Engineer: The target is an HTH merR-type domain-containing protein from Lachnospiraceae.

Target sequence: MKIKDVEKQVGISKANIRFYEEEGLIHPARNQENNYREYSESDVEQLREIKKLRLIGIPVQEIKDIYENRLRLYRKHYLTD

Starting antibody Fv, numbered sequentially along each chain: VH: QVQLVQSGSELKKPGASVKVSCKASGYNVRLWYMHWVRQAPGQGLEWMGWIDMLSGEPTYADDFKGRFVFSLDTSVSTAYLQISSLKAEDTAVYYCARLGTGLLALYYWGQGTLVTVSS VL: DIVMTQSPLSLPVTPGEPASISCKSSQSWPKDLGLDNVLAWYLQKPGQSPQLLIYWASNRASGVPDRFSGSGSGTDFTLKISRVEAEDVGVYYCKQGLLNAAFGQGTKLEIK

Folding the sequences together gives this model.
């Protein structure tokens, strides 16, 4: 899925999606023929989770901390689902 | 170190506009919201809303949907509160504030900006 | 918006005595995110900006004395001061840390 399709499907601007990649929140693959970003279903679901957290007022920095700790068996304070 | 420095006090007449600034330092503003809080003389704290410093999208508390506009300029790490069509009841101290890391609570506060609306 | 209701609104206390402040929210935090205790307590001393006392319902902020303690979850929260001192004078506010939550009305603590 290309960034424009992700923007439409998730409702996050292309600039914000790229910013989330820069901050390490998503890791899209690169298409080998044209070097464009390709977003998996996993990337799209993670963007939906990011959007949910942002809408209730959780800053990008806190989301970064949640996902870093999630890879290390994170505690109850941020994510339970 | 995180600091929030607000613009100086303002004296305005009814019907005018005012723009309060909050300059942030010591962190990347695009990673955080900026909150705005009002306190009228002798009254309690009123949460006005926040602005997403990444997208510039504001969220307003119900009582502040109208004459109150949040904006930003990330090139100078600054959030703004603009109040149009000022009324005497807008006389208050206006604070900017940011969540503390891992706290999900307003830990960093500006010094406050007194806006006085008087004829 | 989420309404936070404090009681009492005025709290005269003899120095050395305990104090207790209640905070009730109009709705519970989003349980599906594990945020049912994201509540903060603030103290505003005369002439100062507000300062954070308690976060996550029960954790003291840096530099806050251990005579301050918080408890609760869901919709009912309590701040306790085990032994009130003169520097504790000011107005205490509760607020949910996320969502469109208002501050509580404030509880003015005074030494009598």

Analyst: Every structure and binding outcome here comes from computation, not from experiment.

Engineer: The first trial is VL G34P, in CDR-L1, where the glycine only grazes target His77. What happens?

Analyst: Computed binding goes up, and this becomes the best design so far. Pro34 packs against target Tyr78, as does neighboring VL Leu35. Proline adds a nonpolar ring and restricts the backbone, which may steady the loop.

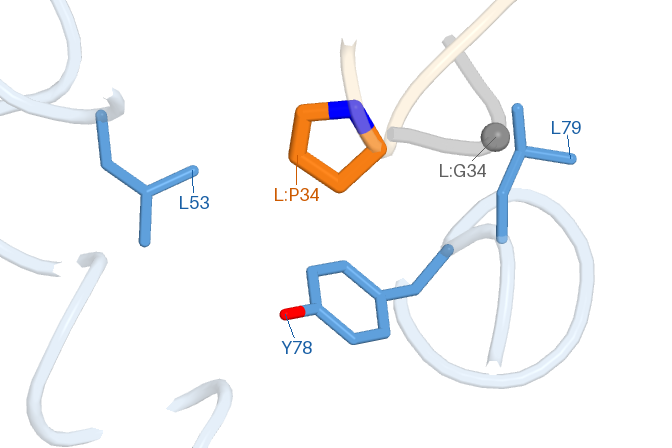
VL G34P near target Leu53, Tyr78 and Leu79, with the old binder laid onto the new pose; the old side chain is gray, the new one orange and target residues blue. Dashes in these pictures mark polar contacts in a single prediction; the text goes by what most predictions agree on, which may be fewer bonds.

Engineer: In the same loop, VL Asp36 brushes target His77. What about D36F?

Analyst: It is predicted to bind worse, so Asp36 stays. The phenylalanine only skims target Tyr78 and Leu79, perhaps leaving a large hydrophobic ring with little to bury against.

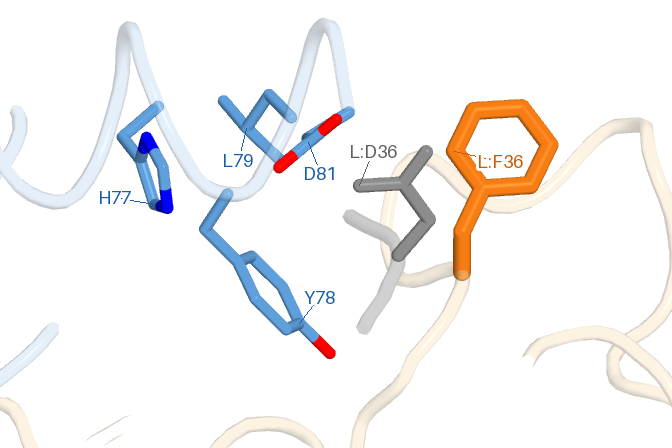
VL D36F with target His77, Tyr78, Leu79 and Asp81.

Engineer: Next come VH L99V, VH G102R and VL Y55E together. In CDR-H3, Leu99 rests on target Pro59 and the Gly102 backbone hydrogen-bonds to target Glu62. Framework Tyr55 contacts target Leu73.

Analyst: Predicted affinity decreases, and all three are dropped. Val99 hardly reaches Pro59, Arg102 keeps the backbone bond, and Glu55 has no stable target contact. Lost packing is a plausible cause, but no single mutation can be blamed.

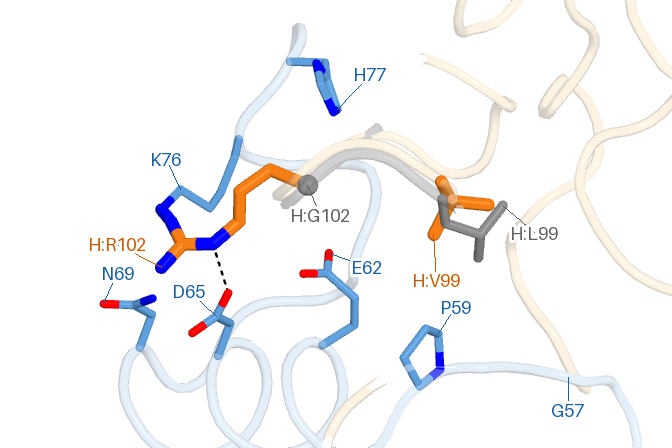
VH G102R and L99V with target Gly57, Pro59, Glu62 and Asp65.

Engineer: VL Leu33, in CDR-L1, lies against target Lys52 and Ile56. How does L33T fare?

Analyst: The mutation is predicted to be damaging and is set aside. Thr33 retains Ile56 but loses Lys52, while VL Pro34 picks up target His77. A polar hydroxyl may be a poor neighbor for the hydrophobic Ile56.

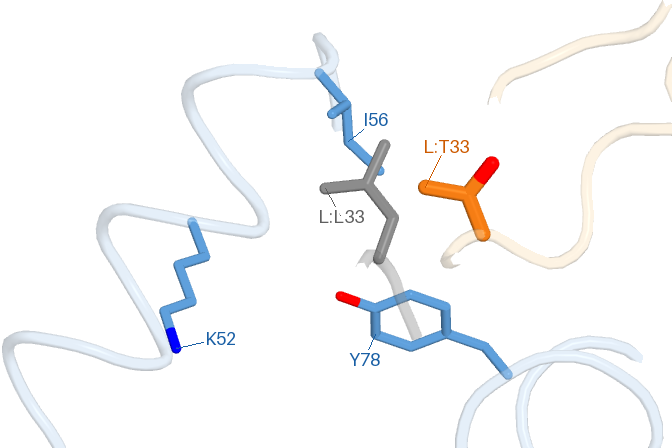
VL L33T with target Lys52, Ile56 and Tyr78.

Engineer: Back to VH Leu99, which sits on target Pro59. What does L99F do?

Analyst: Predicted affinity increases, making this the best design so far. Phe99 has the same partner, so the gain probably comes from a better fit: aromatic faces stack well against proline rings.

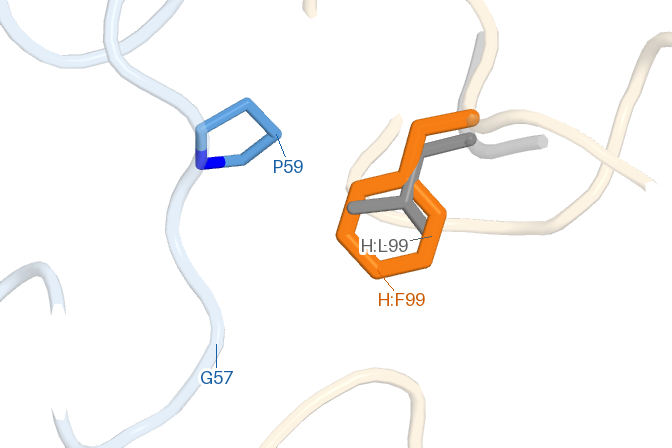
VH L99F with target Gly57 and Pro59.

Engineer: VH Leu31, in CDR-H1, packs against target Phe19, Glu23, Val60 and Gln61, and forms backbone-to-backbone hydrogen bonds with the latter two. What about L31H?

Analyst: By the model, it is less likely to bind, so leucine remains. His31 keeps the backbone bonds and adds hydrogen bonds to Glu23 and Gln61, but stops packing on Val60. A rigid ring may fit this spot poorly, despite the added bonds.

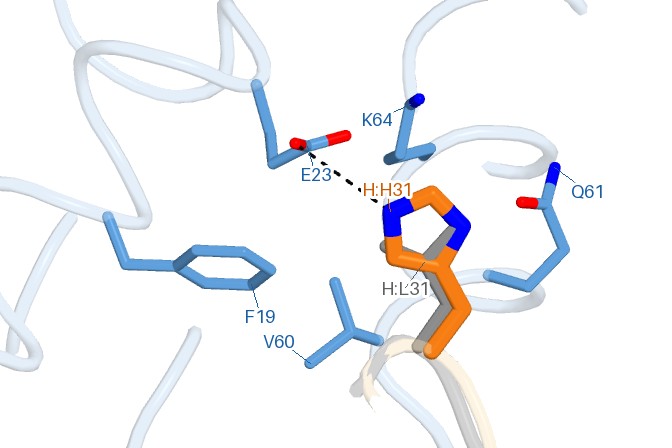
VH L31H with target Phe19, Glu23, Val60, Gln61 and Lys64.

Engineer: In the current model, VL Tyr55 has no consistent target contact. Does Y55F matter?

Analyst: Computed binding is essentially unchanged, and the mutation is not kept. Phe55 meets target Tyr78, while VL Pro34 gains target Tyr74 and VL Trp56 gains target Leu73. These added contacts bring no evident benefit.

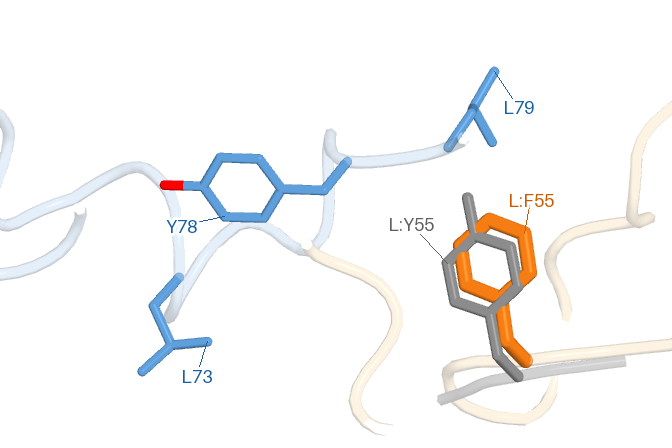
VL Y55F with target Leu73, Tyr78 and Leu79.

Engineer: VH Gly102 hydrogen-bonds through its backbone to target Glu62. What happens with G102A?

Analyst: It is predicted to be tolerated, without a gain, so glycine stays. Ala102 makes the same bond, which needs no particular side chain.

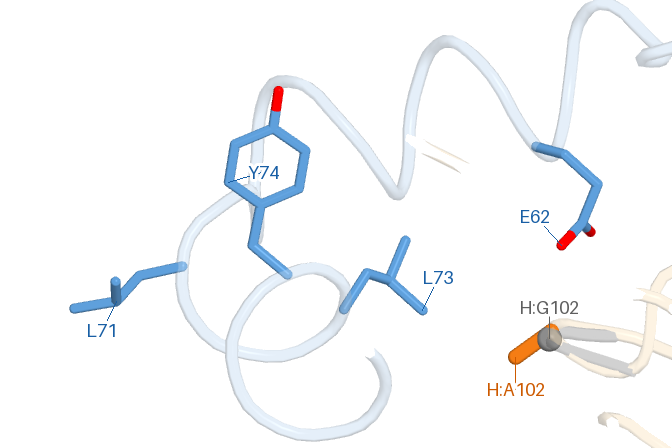
VH G102A with target Glu62, Leu71, Leu73 and Tyr74.

Engineer: VH Asp52, in CDR-H2, forms a salt bridge with target Arg54. What about D52V?

Analyst: Computed binding goes down sharply, and Asp52 is retained. Valine makes only glancing contact with Arg54 and cannot balance its positive charge. That suggests the salt bridge is a major anchor.

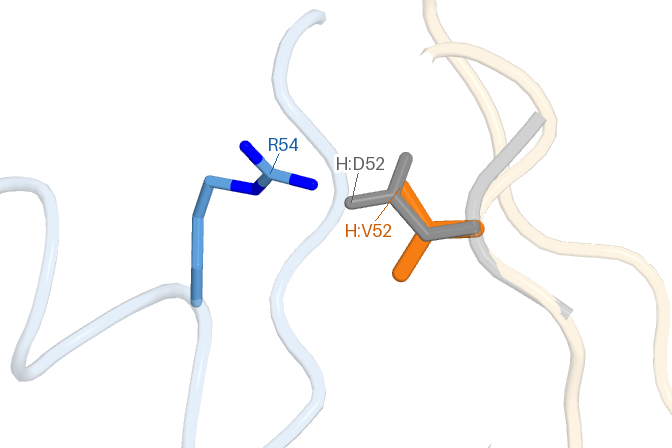
VH D52V with target Arg54.

Engineer: The next trial is VH G102N, again at the glycine whose backbone bonds to target Glu62.

Analyst: Predicted affinity holds level, and the mutation is not adopted. Asn102 preserves the backbone bond. As with alanine, the side chain seems to add little.

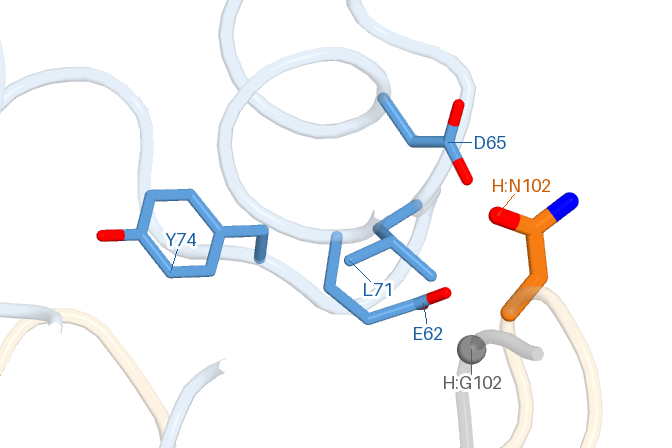
VH G102N with target Glu62, Asp65, Leu71 and Tyr74.

Engineer: VL Asp36 now has no lasting contact with the target. How does D36P do?

Analyst: It is predicted to bind about equally well, so Asp36 stays. Pro36 packs against target His77, and VL Trp56 gains target Leu73. This peripheral position may accept a compact ring more readily than the bulky phenylalanine.

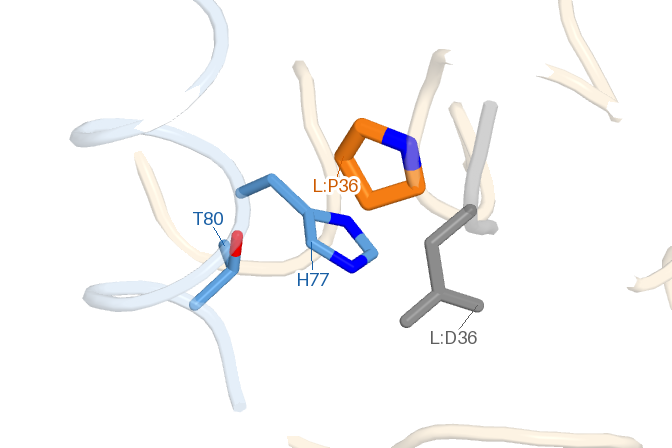
VL D36P with target His77 and Thr80.

Engineer: What about VH L31K, replacing the leucine that packs among target Phe19, Glu23, Val60 and Gln61?

Analyst: Computed binding stays about the same, and leucine is kept. Lys31 holds the backbone bonds, packs on Phe19 and Gln61, and forms a salt bridge with Glu23. It also loses the Val60 packing and comes close to the like charge of target Lys64, so gains and costs may cancel.

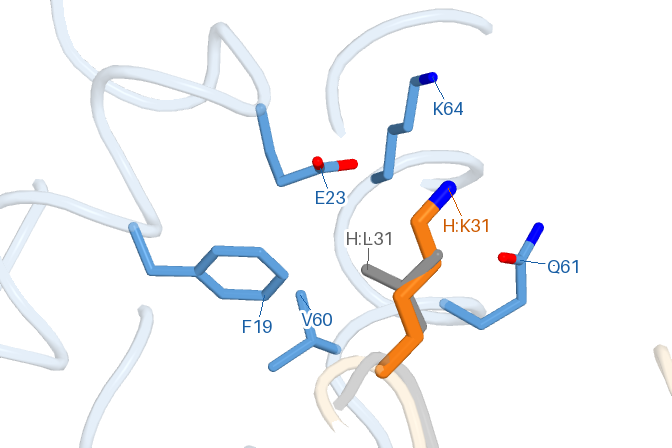
VH L31K with target Phe19, Glu23, Val60, Gln61 and Lys64.

Engineer: And VH L31W, at the same leucine with the same four neighbors?

Analyst: That is predicted to bind worse and is discarded. Trp31 keeps the backbone bonds and packs on Phe19, Glu23 and Gln61, but not Val60. Histidine and tryptophan both lose that packing, as does the tolerated lysine, so I infer that the site prefers a flexible aliphatic chain to a ring.

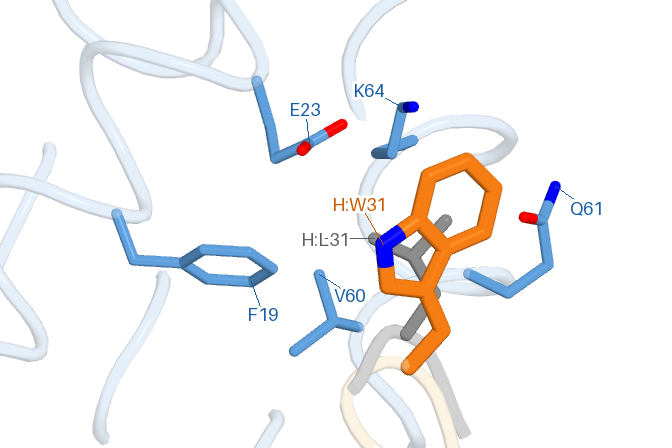
VH L31W with target Phe19, Glu23, Val60, Gln61 and Lys64.

Engineer: VL Leu33 now packs only against target Ile56. What does L33V do?

Analyst: The mutation is predicted to be neutral and is not carried forward. Val33 still meets Ile56, and VL Leu35 gains target Tyr74. Valine resembles threonine in shape but has no hydroxyl, which suggests that nonpolar character matters more than length here, although threonine was tried in an earlier design.

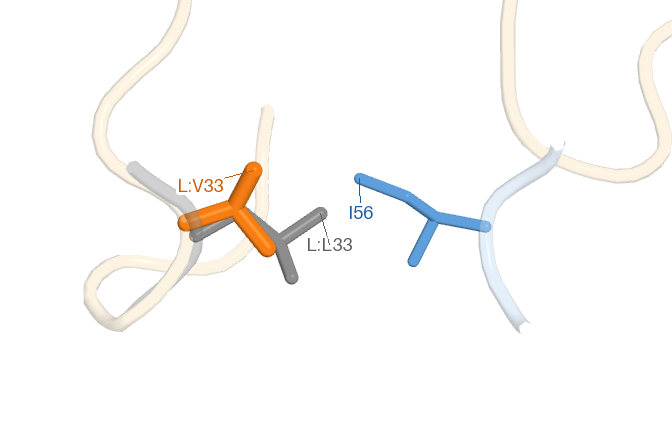
VL L33V with target Ile56.

Engineer: VL Leu99, in CDR-L3, packs against target Ile56, and their backbones share a hydrogen bond. What about L99N?

Analyst: By the model, it is about as likely to bind, so leucine stays. Asn99 preserves both interactions. The backbone pairing may count for more than a hydrophobic side chain.

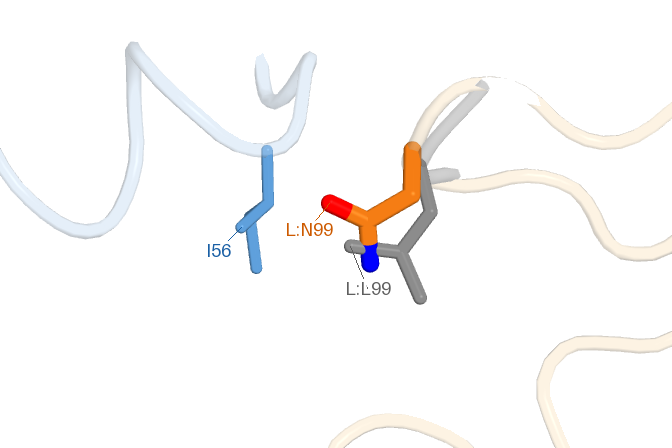
VL L99N with target Ile56.

Engineer: Now VH L31V, VL L98W and VL L99E together. VH Leu31 contacts target Phe19, Glu23, Val60 and Gln61. In CDR-L3, Leu98 covers target Ile56, Gly57 and Ile58, and Leu99 packs and pairs backbones with Ile56.

Analyst: Predicted affinity decreases steeply, and none is kept. Val31 retains the leucine's contacts. Trp98 reaches only Ile56, and Glu99 still packs there but loses the backbone bond, while VH Leu104 gains target Ile58. Disruption of CDR-L3 seems the likeliest cause, though the mutations cannot be separated.

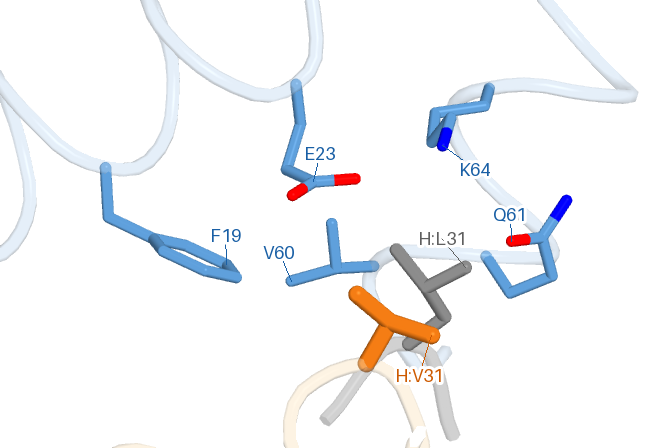
VH L31V with target Phe19, Glu23, Val60, Gln61 and Lys64.

Engineer: What about VH R30K, VH L54I and VL L35Y together? Arg30 in CDR-H1 leans on target Phe19, Leu54 in CDR-H2 contacts target Asn16 and Phe19, and Leu35 in CDR-L1 lightly touches target Ile58 and His77.

Analyst: The combination is predicted to be advantageous and becomes the best design so far. Lys30 stays on Phe19, Ile54 adds target Ala15 to the leucine's contacts, and Tyr35 packs against Ile58. VH Asp52 also gains a hydrogen bond to Asn16. Closer packing in both chains may explain the gain, but no mutation can take the credit alone.

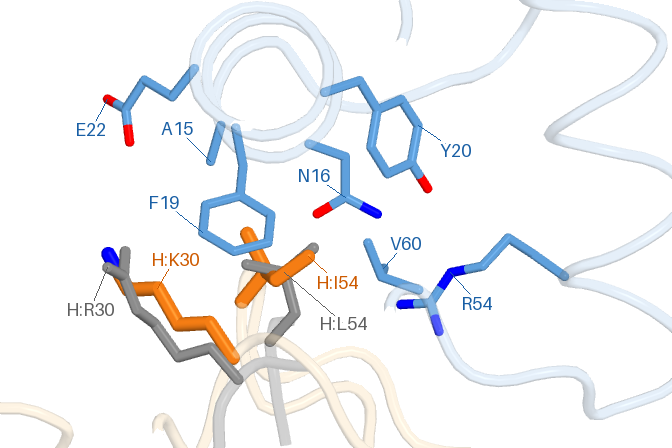
VH L54I and R30K with target Ala15, Asn16, Phe19, Tyr20 and Arg54.

Engineer: Which design is best overall?

Analyst: That one, carrying VH R30K, L54I and L99F with VL G34P and L35Y. It is predicted to bind far better than the starting design, and its interface is modelled with confidence. VL Pro34 now rests on target Leu53, so its first contact with Tyr78 is probably not essential.

Final sequences: VH: QVQLVQSGSELKKPGASVKVSCKASGYNVKLWYMHWVRQAPGQGLEWMGWIDMISGEPTYADDFKGRFVFSLDTSVSTAYLQISSLKAEDTAVYYCARFGTGLLALYYWGQGTLVTVSS VL: DIVMTQSPLSLPVTPGEPASISCKSSQSWPKDLPYDNVLAWYLQKPGQSPQLLIYWASNRASGVPDRFSGSGSGTDFTLKISRVEAEDVGVYYCKQGLLNAAFGQGTKLEIK

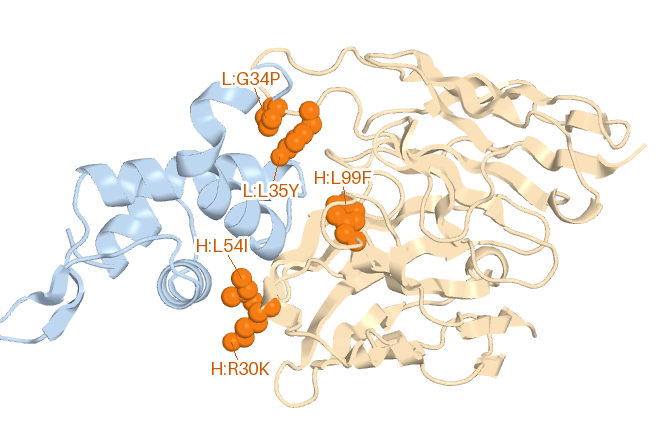
The final complex, with the target pale blue, the binder pale orange and the side chains that differ from the start as orange spheres.

Engineer: So what does this target want from a binder?

Analyst: The predictions favor nonpolar packing around target Ile56 and the Gly57–Ile58–Pro59 loop. Phenylalanine at VH 99 suits Pro59, and a nonpolar residue at VL 33 suits Ile56. VH Trp32, Tyr33 and Trp50 and VL Tyr35 and Leu98 also cover this stretch, though none is tested alone. Proline is favored over glycine at VL 34.

They also favor aspartate at VH 52 to pair with target Arg54, and a flexible chain such as leucine or lysine at VH 31, beside Lys30 and Ile54 on the helix bearing target Phe19. Backbone hydrogen bonds from VH 31, VH 102 and VL 99 look worth preserving, with some freedom in the side chain at the latter two.

The model disfavors losing the Arg54 salt bridge, aromatic rings at VH 31, threonine at VL 33 and phenylalanine at VL 36. Changing VL 98 and 99 together to bulky and charged residues also looks risky, and extra contacts with the target's C-terminal stretch do not reliably raise predicted affinity.